User: The target is an ESX-1 secretion-associated protein from Actinomycetes: MAHTGKEFGTDLYGLKQVANSDLPTVSAAYDSAVDKCASARDGVSGISGVPEQFVAEGGAVADKYQRAHDSVIGLLRKTRENLDETAEALNQAADQYAEDDRAAAARLQQLLDDRGTPKPE
The starting design is a 68-residue minibinder: SEALDILKSDLLIMVTYGGENMIEPLEELIEAIEIDREIFEENGDEASAEFLEEFENIVKEKLALITN

This is the structural model for those sequences.
């Protein structure tokens, strides 16, 4: 599938900017959020003992609080993984696109050379 | 009250990043809090029941940020 040179260059810059700047920036923000959640959870444990109300005999408050916290942390980690995988996929797509465009340009130039036509620039 | 301030900040982080995914976990937490509060009331531990009442109000407040 052939592309115009100017529009192709703009599309490639866009893909590379998202892959190498925008997505890694958002991914780093998710790493920071995981750290904040883990620190907050540790802060609750670090109050002079766990609040007594969390460990009521037969109760489930600590269990449900732990599960809620684990749910957020799991979501944040999975989202970060998805962002990193998307960035890698975009880089691979951009590189493949550039290779295909160079190959097409090289083939066209060879055909022009074979016919004695002046090179396009 | 120090514990409650820490829990309030932690819950804000949870709802900020978890969004609608936190609705079910927080509703289950509220149910557990209500059960344990009644146990403390039946046992005459009014201080613990009051702590859980305040904690429940905080959880409901943060849950409302998601559901509205």
């Amino acid at each position: 599938m052939a592309h115009t040179g100017k529009e192709f260059g703009t599309d490639l810059y866009g893909l590379k900017q998202v892959a190498n700047s925008d997505l890694p920036t958002v991914s780093a923000a998710y790493d920071s959020a995981v750290d904040k959640c883990a620190s907050a959870r540790d802060g609750v444990s670090g109050i002079s003992g766990v609040p007594e109300q969390f460990v009521a005999e037969g109760g489930a408050v600590a269990d449900k609080y732990q599960r809620a916290h684990d749910s957020v942390i799991g979501l944040l980690r999975k989202t970060r993984e998805n962002l990193d995988e998307t960035a890698e996929a975009l880089n691979q797509a951009a590189d493949q696109y550039a290779e295909d465009d160079r190959a097409a340009a090289a083939r066209l130039q060879q055909l022009l050379d074979d016919r004695g036509t002046p090179k396009p620039e | 009250s120090e514990a409650l301030d820490i829990l309030k900040s932690d819950l804000l982080i949870m709802v900020t990043y978890g969004g609608e995914n936190m609705i079910e976990p927080l509703e289950e937490l509220i149910e557990a809090i209500e059960i344990d509060r009644e146990i403390f009331e039946e046992n005459g531990d009014e201080a613990s029941a009051e702590f859980l009442e305040e904690f429940e109000n905080i959880v409901k407040e943060k849950l409302a940020l998601i559901t509205n």
How does it sit on the target?

Reply: Binder helix 1 lays L7, D10 and M14 along target helices bearing A40, V44, Y65 and H69. Helix 2 follows the target from A60 to L75, while helix 3 reaches target P51, F54 and Y65. All structures and binding effects here are calculated, not measured. Each step makes swaps in the template, the best binder so far.

User: What happens with D to L at position 10 and F to M at position 40?

Reply: Computed binding goes down, so the template stays. L10 still touches target A40 but cannot make aspartate's hydrogen bonds to Y65 and H69. Since M40 keeps the contact with target Q53, those lost bonds are the likelier cause.

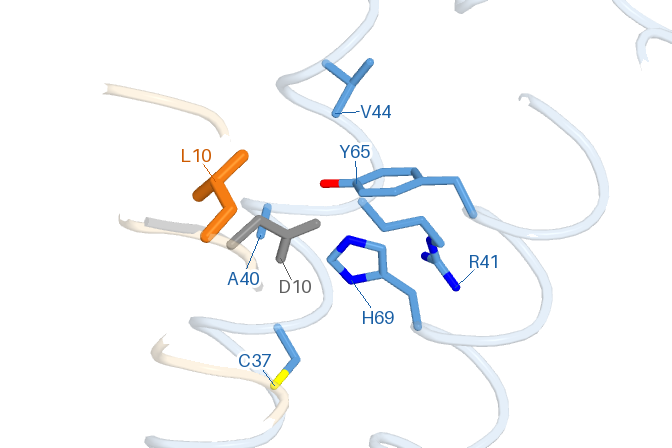
D to L at position 10, with the old side chain gray, the new one orange, and target residues including A40, Y65 and H69 blue. The close-ups each come from a single predicted structure, whose polar contacts are dashed; some don't hold up in repeat predictions, and the text doesn't count them.

User: And M to Q at position 22 with F to Y at position 40?

Reply: The predicted effect is about neutral, and neither swap is kept. Q22 stays against target V72 and forms hydrogen bonds to S71 and the A68 backbone. Y40 reaches target P51 and bonds to the Q53 backbone. The new bonds may only repay the cost of displacing water.

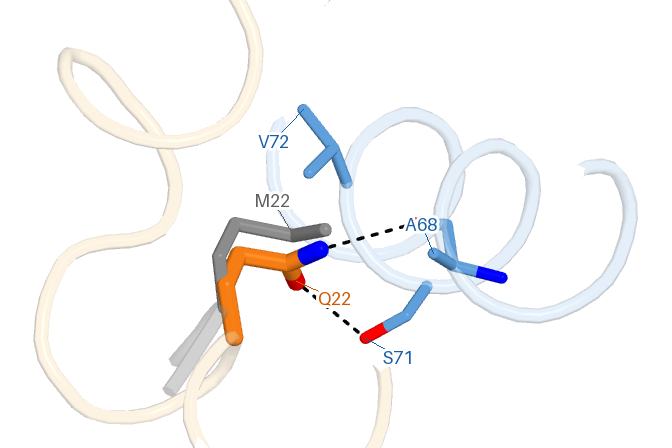
M to Q at position 22, beside target A68, S71 and V72.

User: What about M to I at position 22 and F to Y at position 51?

Reply: Computed binding hardly moves, and the template stands. Like their predecessors, I22 rests on target A68 and V72, and Y51 on target P51.

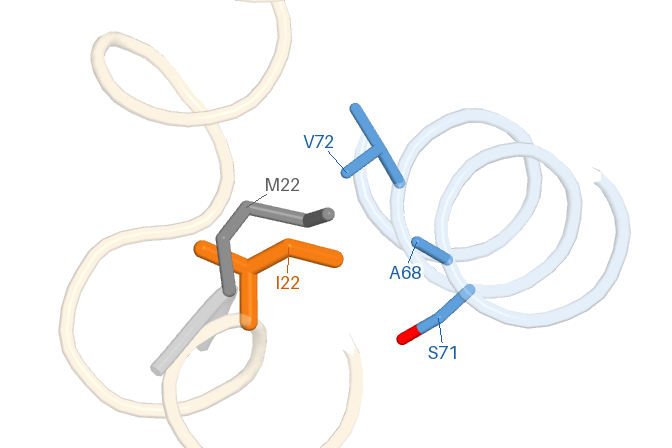
M to I at position 22, near target A68, S71 and V72.

User: How about M to V at position 14 with M to Q at position 22?

Reply: This design is predicted to bind better and becomes the template. The smaller V14 keeps target H69 and V72 but lets go of Y65 and A68, while Q22 hydrogen-bonds to target S71. Q22 appeared earlier in a neutral pair, which hints that a compact, branched residue suits position 14, though neither swap is tested alone.

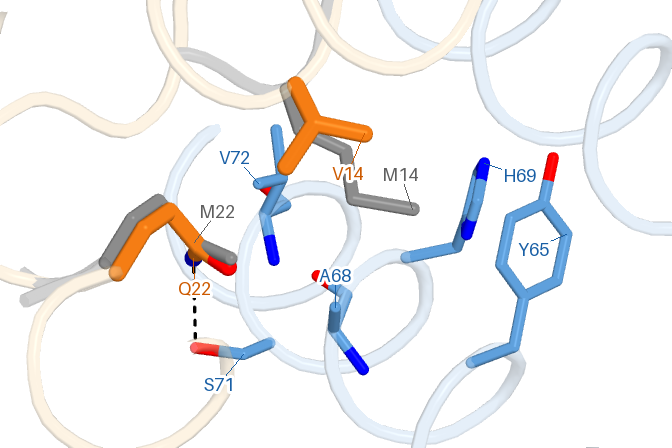
M to V at position 14 and M to Q at position 22, with target H69, S71 and V72.

User: What of P to Y at position 25 and L to D at position 29?

Reply: The calculation strongly disfavors the pair, which is dropped. In the template, P25 sits on target A68 and L29 on target V61, K64 and Y65. The variant has no reliable placement, but burying a charge at 29 or crowding position 25 could be responsible.

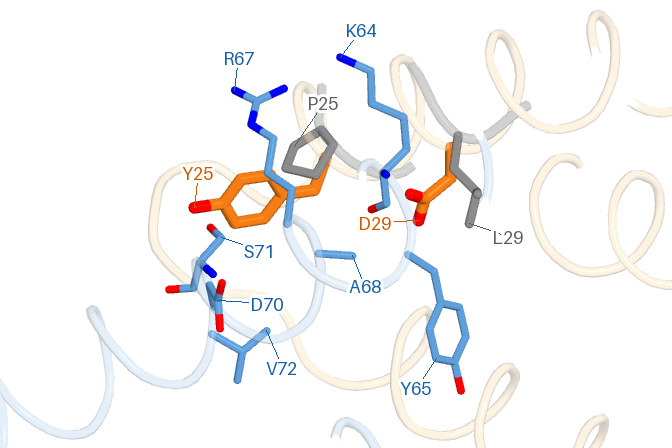
P to Y at position 25 and L to D at position 29, overlaid on the template's pose near target K64, Y65 and A68.

User: And L to M at both positions 26 and 52?

Reply: Predicted binding is about level, so both leucines stay. Position 26 still only grazes target A68. M52 settles against target P51 and F54, without evident benefit.

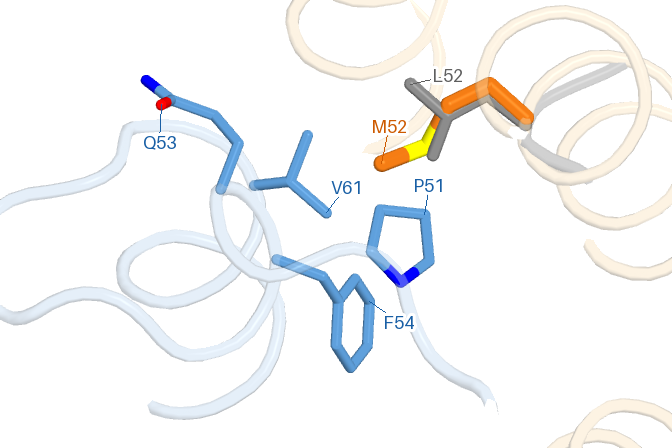
L to M at position 52, near target P51, F54 and V61.

User: What comes of V to I at position 14 and L to Y at position 52?

Reply: Computed binding goes up, and both swaps enter the template. I14 adds target A68 to H69 and V72. Where L52 merely brushed target F54, Y52 lies against target P51, F54 and V61 and hydrogen-bonds to the F54 backbone. Fuller packing at either site may contribute.

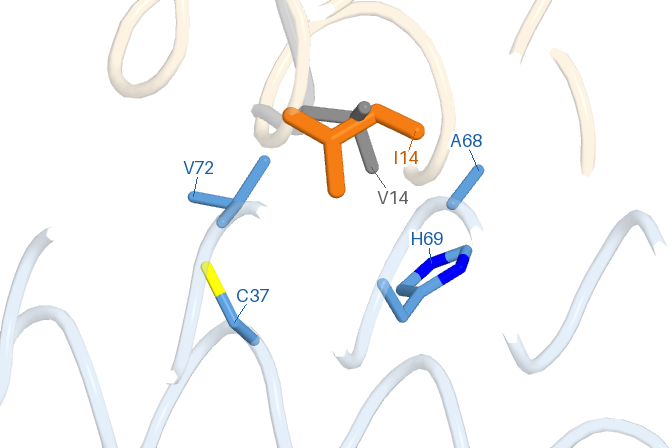
V to I at position 14, among target C37, A68, H69 and V72.

User: How does L to E at position 11 with A to K at position 32 fare?

Reply: It is expected to be a far weaker binder and is set aside. L11 normally touches target Y65, and A32 fits against target A60 and V61. No trustworthy complex emerges, plausibly because both swaps put charges against nonpolar surface.

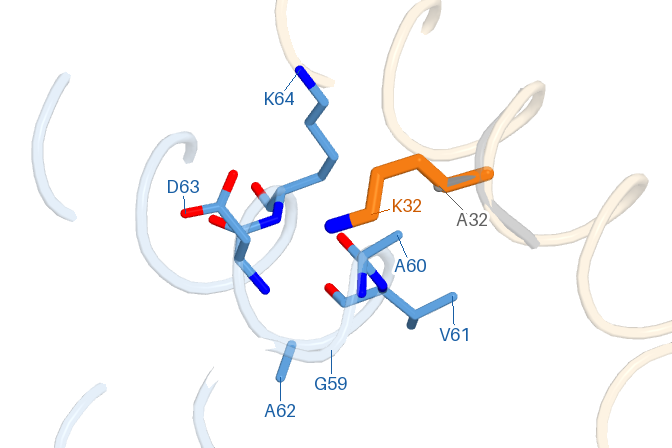
A to K at position 32, superimposed on the template's pose near target A60, V61 and K64.

User: What about Y to I at position 17 and F to T at position 40?

Reply: The calculation shows no real preference, so the template holds. Position 17 trades target A33 and C37 for V72 while keeping L76. T40 nearly loses target Q53, suggesting that the ring at 40 contributes little.

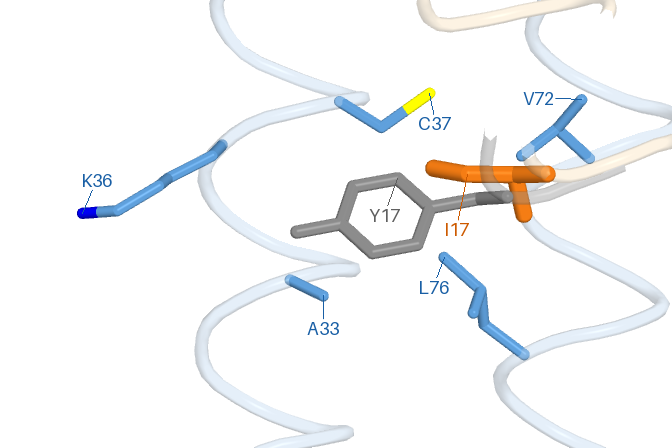
Y to I at position 17, with target A33, C37, V72 and L76.

User: And L to E at position 7 with F to R at position 40?

Reply: The predicted effect is negative, and neither is retained. L7 nestles against target I47, F54 and Y65, whereas E7 finds no lasting partner. Binder D10 also loses its bond to target Y65. R40 still meets target Q53, so the missing leucine looks more responsible.

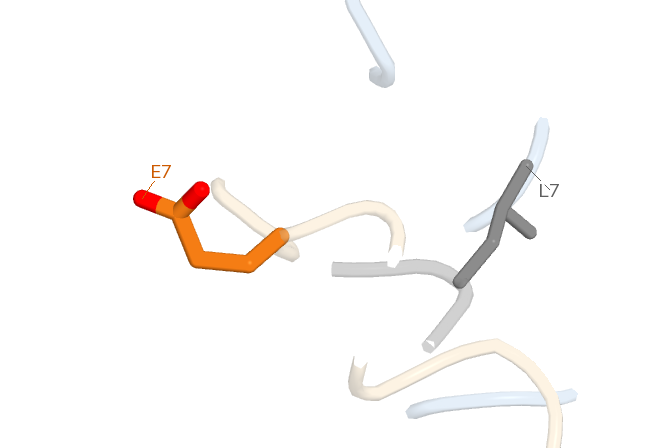
L to E at position 7, with the old binder laid onto the new pose.

User: What does R to I at position 37 with E to S at position 61 do?

Reply: This step is favored by the calculation and gives the new template. Neither position touches the target steadily, before or after. Binder Y17 gains target K36, but the contacts do not really explain the result.

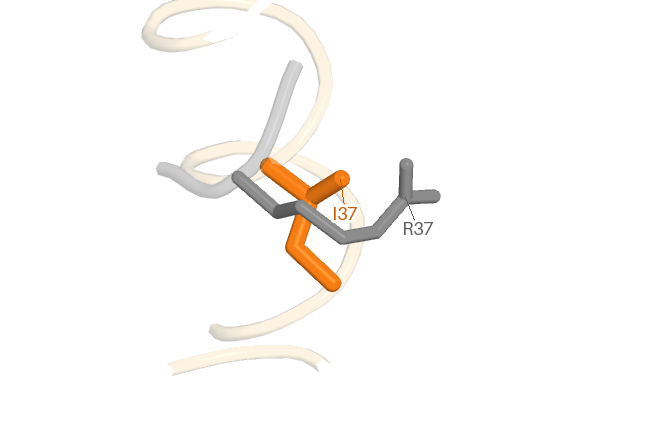
R to I at position 37, with no target residue close enough to draw.

User: What about I to M at position 14 and Q to M at position 22?

Reply: Computed binding goes down sharply, so I14 and Q22 remain. M14 adds target A68, while M22 gives up the S71 hydrogen bond and V72 contact on the target for A68. Binder I6 and L7 both lose target I47, suggesting that the methionines together shift helix 1.

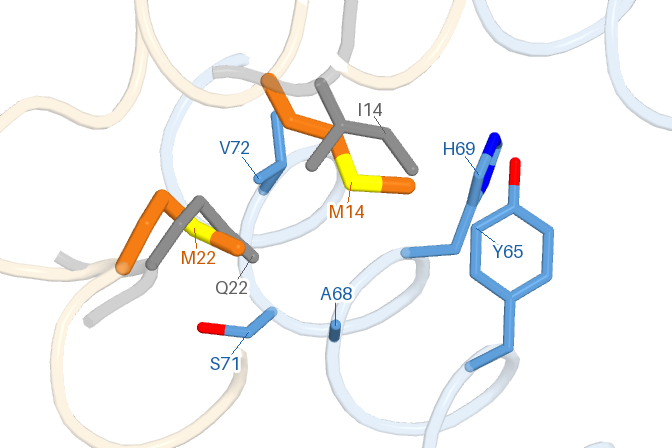
I to M at position 14 and Q to M at position 22, near target A68, S71 and V72.

User: And D to Q at position 10 with I to S at position 33?

Reply: The variant is predicted to bind worse and is not adopted. Q10 keeps the hydrogen bond to target Y65 but loses the one to H69, along with the V44 contact. The small, polar S33 scarcely reaches target V61, where isoleucine packed. Either loss could matter.

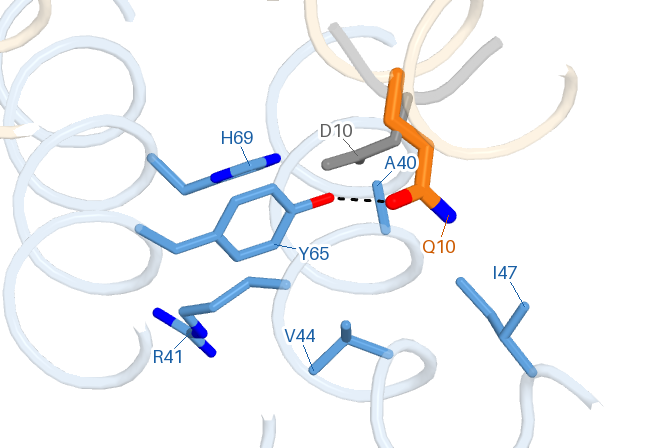
D to Q at position 10, with target A40, V44, Y65 and H69.

User: How about E to D at both positions 24 and 28?

Reply: Computed binding is essentially unchanged, and the template keeps its glutamates. The shorter D28 still touches target K64 but loses the salt bridges to K64 and R67, and position 24 loses a faint contact with target R67. These charge pairs seem to add little.

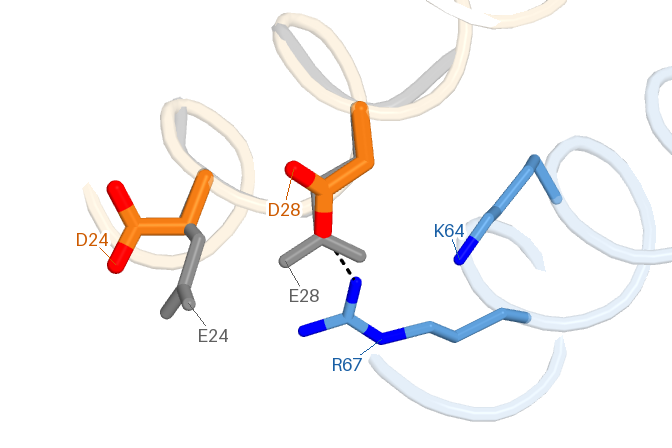
E to D at positions 24 and 28, opposite target K64 and R67.

User: What happens with L to E at position 29 and F to L at position 51?

Reply: The predicted effect is strongly negative, leaving the template as it is. L29 covers target V61, K64 and Y65, and F51 covers target V50, P51 and F54. The variant cannot be placed with confidence. An acid at 29 is again a suspect, although losing the ring at 51 may also hurt.

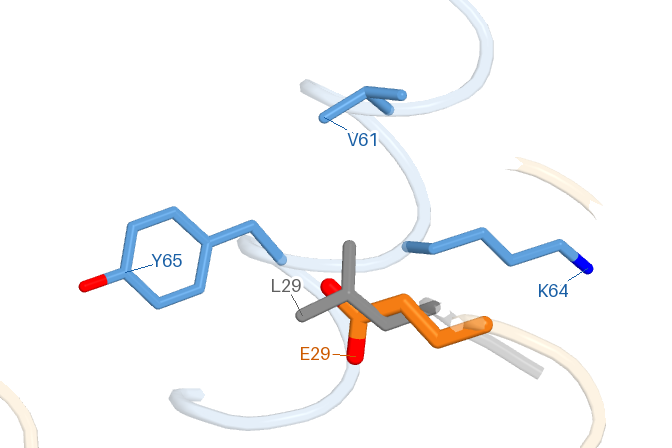
L to E at position 29, laid onto the template's pose beside target V61, K64 and Y65.

User: And I to Y at position 33 with Y to R at position 52?

Reply: This pair is predicted to bind much worse and is discarded. I33 and Y52 both lean on target V61, with Y52 also engaging target P51 and F54. The new arrangement is uncertain, but extra bulk at 33 or a charge at 52 could disrupt this nonpolar patch.

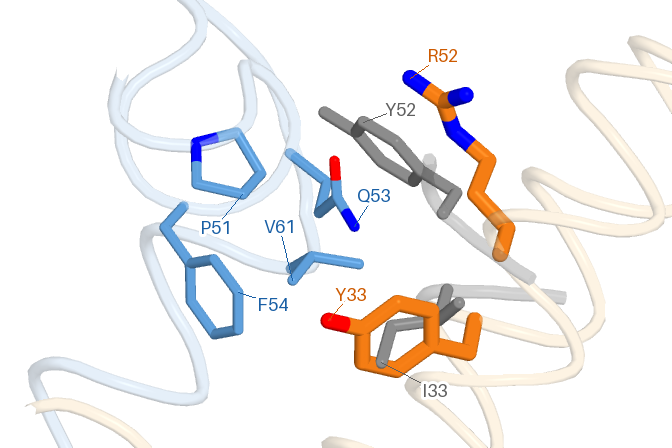
I to Y at position 33 and Y to R at position 52, with target P51, F54 and V61.

User: What about S to L at position 48 and Y to L at position 52?

Reply: A much weaker binder is expected, so the template is unchanged. L48 keeps target P51 and adds Q53. L52 loses target P51, V61 and the backbone hydrogen bond, and only skims F54. That points to the tyrosine's value, though L48 may share the blame.

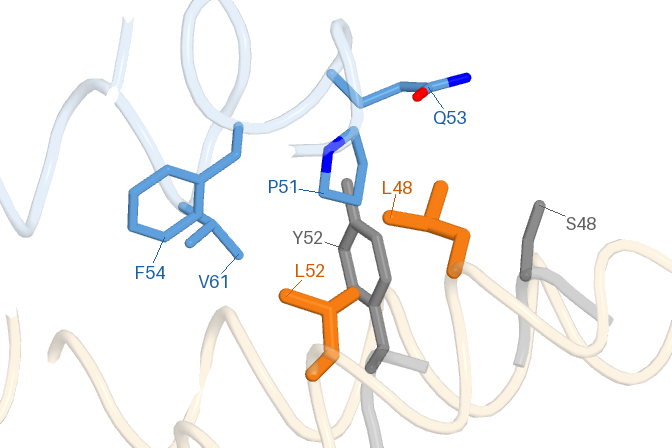
S to L at position 48 and Y to L at position 52, near target P51, Q53, F54 and V61.

User: Which design comes out best?

Reply: The current template, predicted to bind far better than the start, with a confidently modelled interface. It carries M to I at position 14, M to Q at position 22, R to I at position 37, L to Y at position 52 and E to S at position 61.
Its sequence is: SEALDILKSDLLIIVTYGGENQIEPLEELIEAIEIDIEIFEENGDEASAEFYEEFENIVKSKLALITN

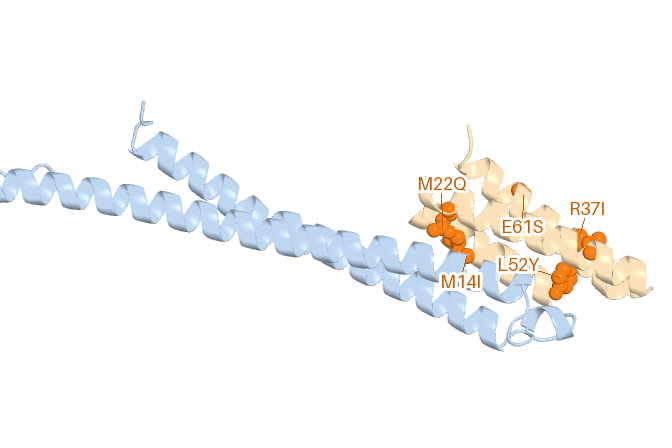
The whole final complex, with the target pale blue, the binder pale orange and side chains that differ from the start as orange spheres.

User: What does this target want from a binder?

Reply: Because swaps come in pairs, individual roles are inferred. The predictions favor nonpolar cover over target I47, F54, V61 and Y65, supplied by binder L7, L11, L29, A32, I33 and F51. They also favor a branched hydrophobic residue at 14 and three well-placed hydrogen-bonding side chains: D10 for target Y65 and H69, Q22 for target S71, and Y52 for the target's F54 backbone. Binder I37 and S61 are favored together for unclear reasons, while positions 17, 24, 26, 28 and 40 appear tolerant.

The calculations argue against charges at 7, 11, 29, 32 and 52, against replacing D10 or Y52, and against methionines at both 14 and 22.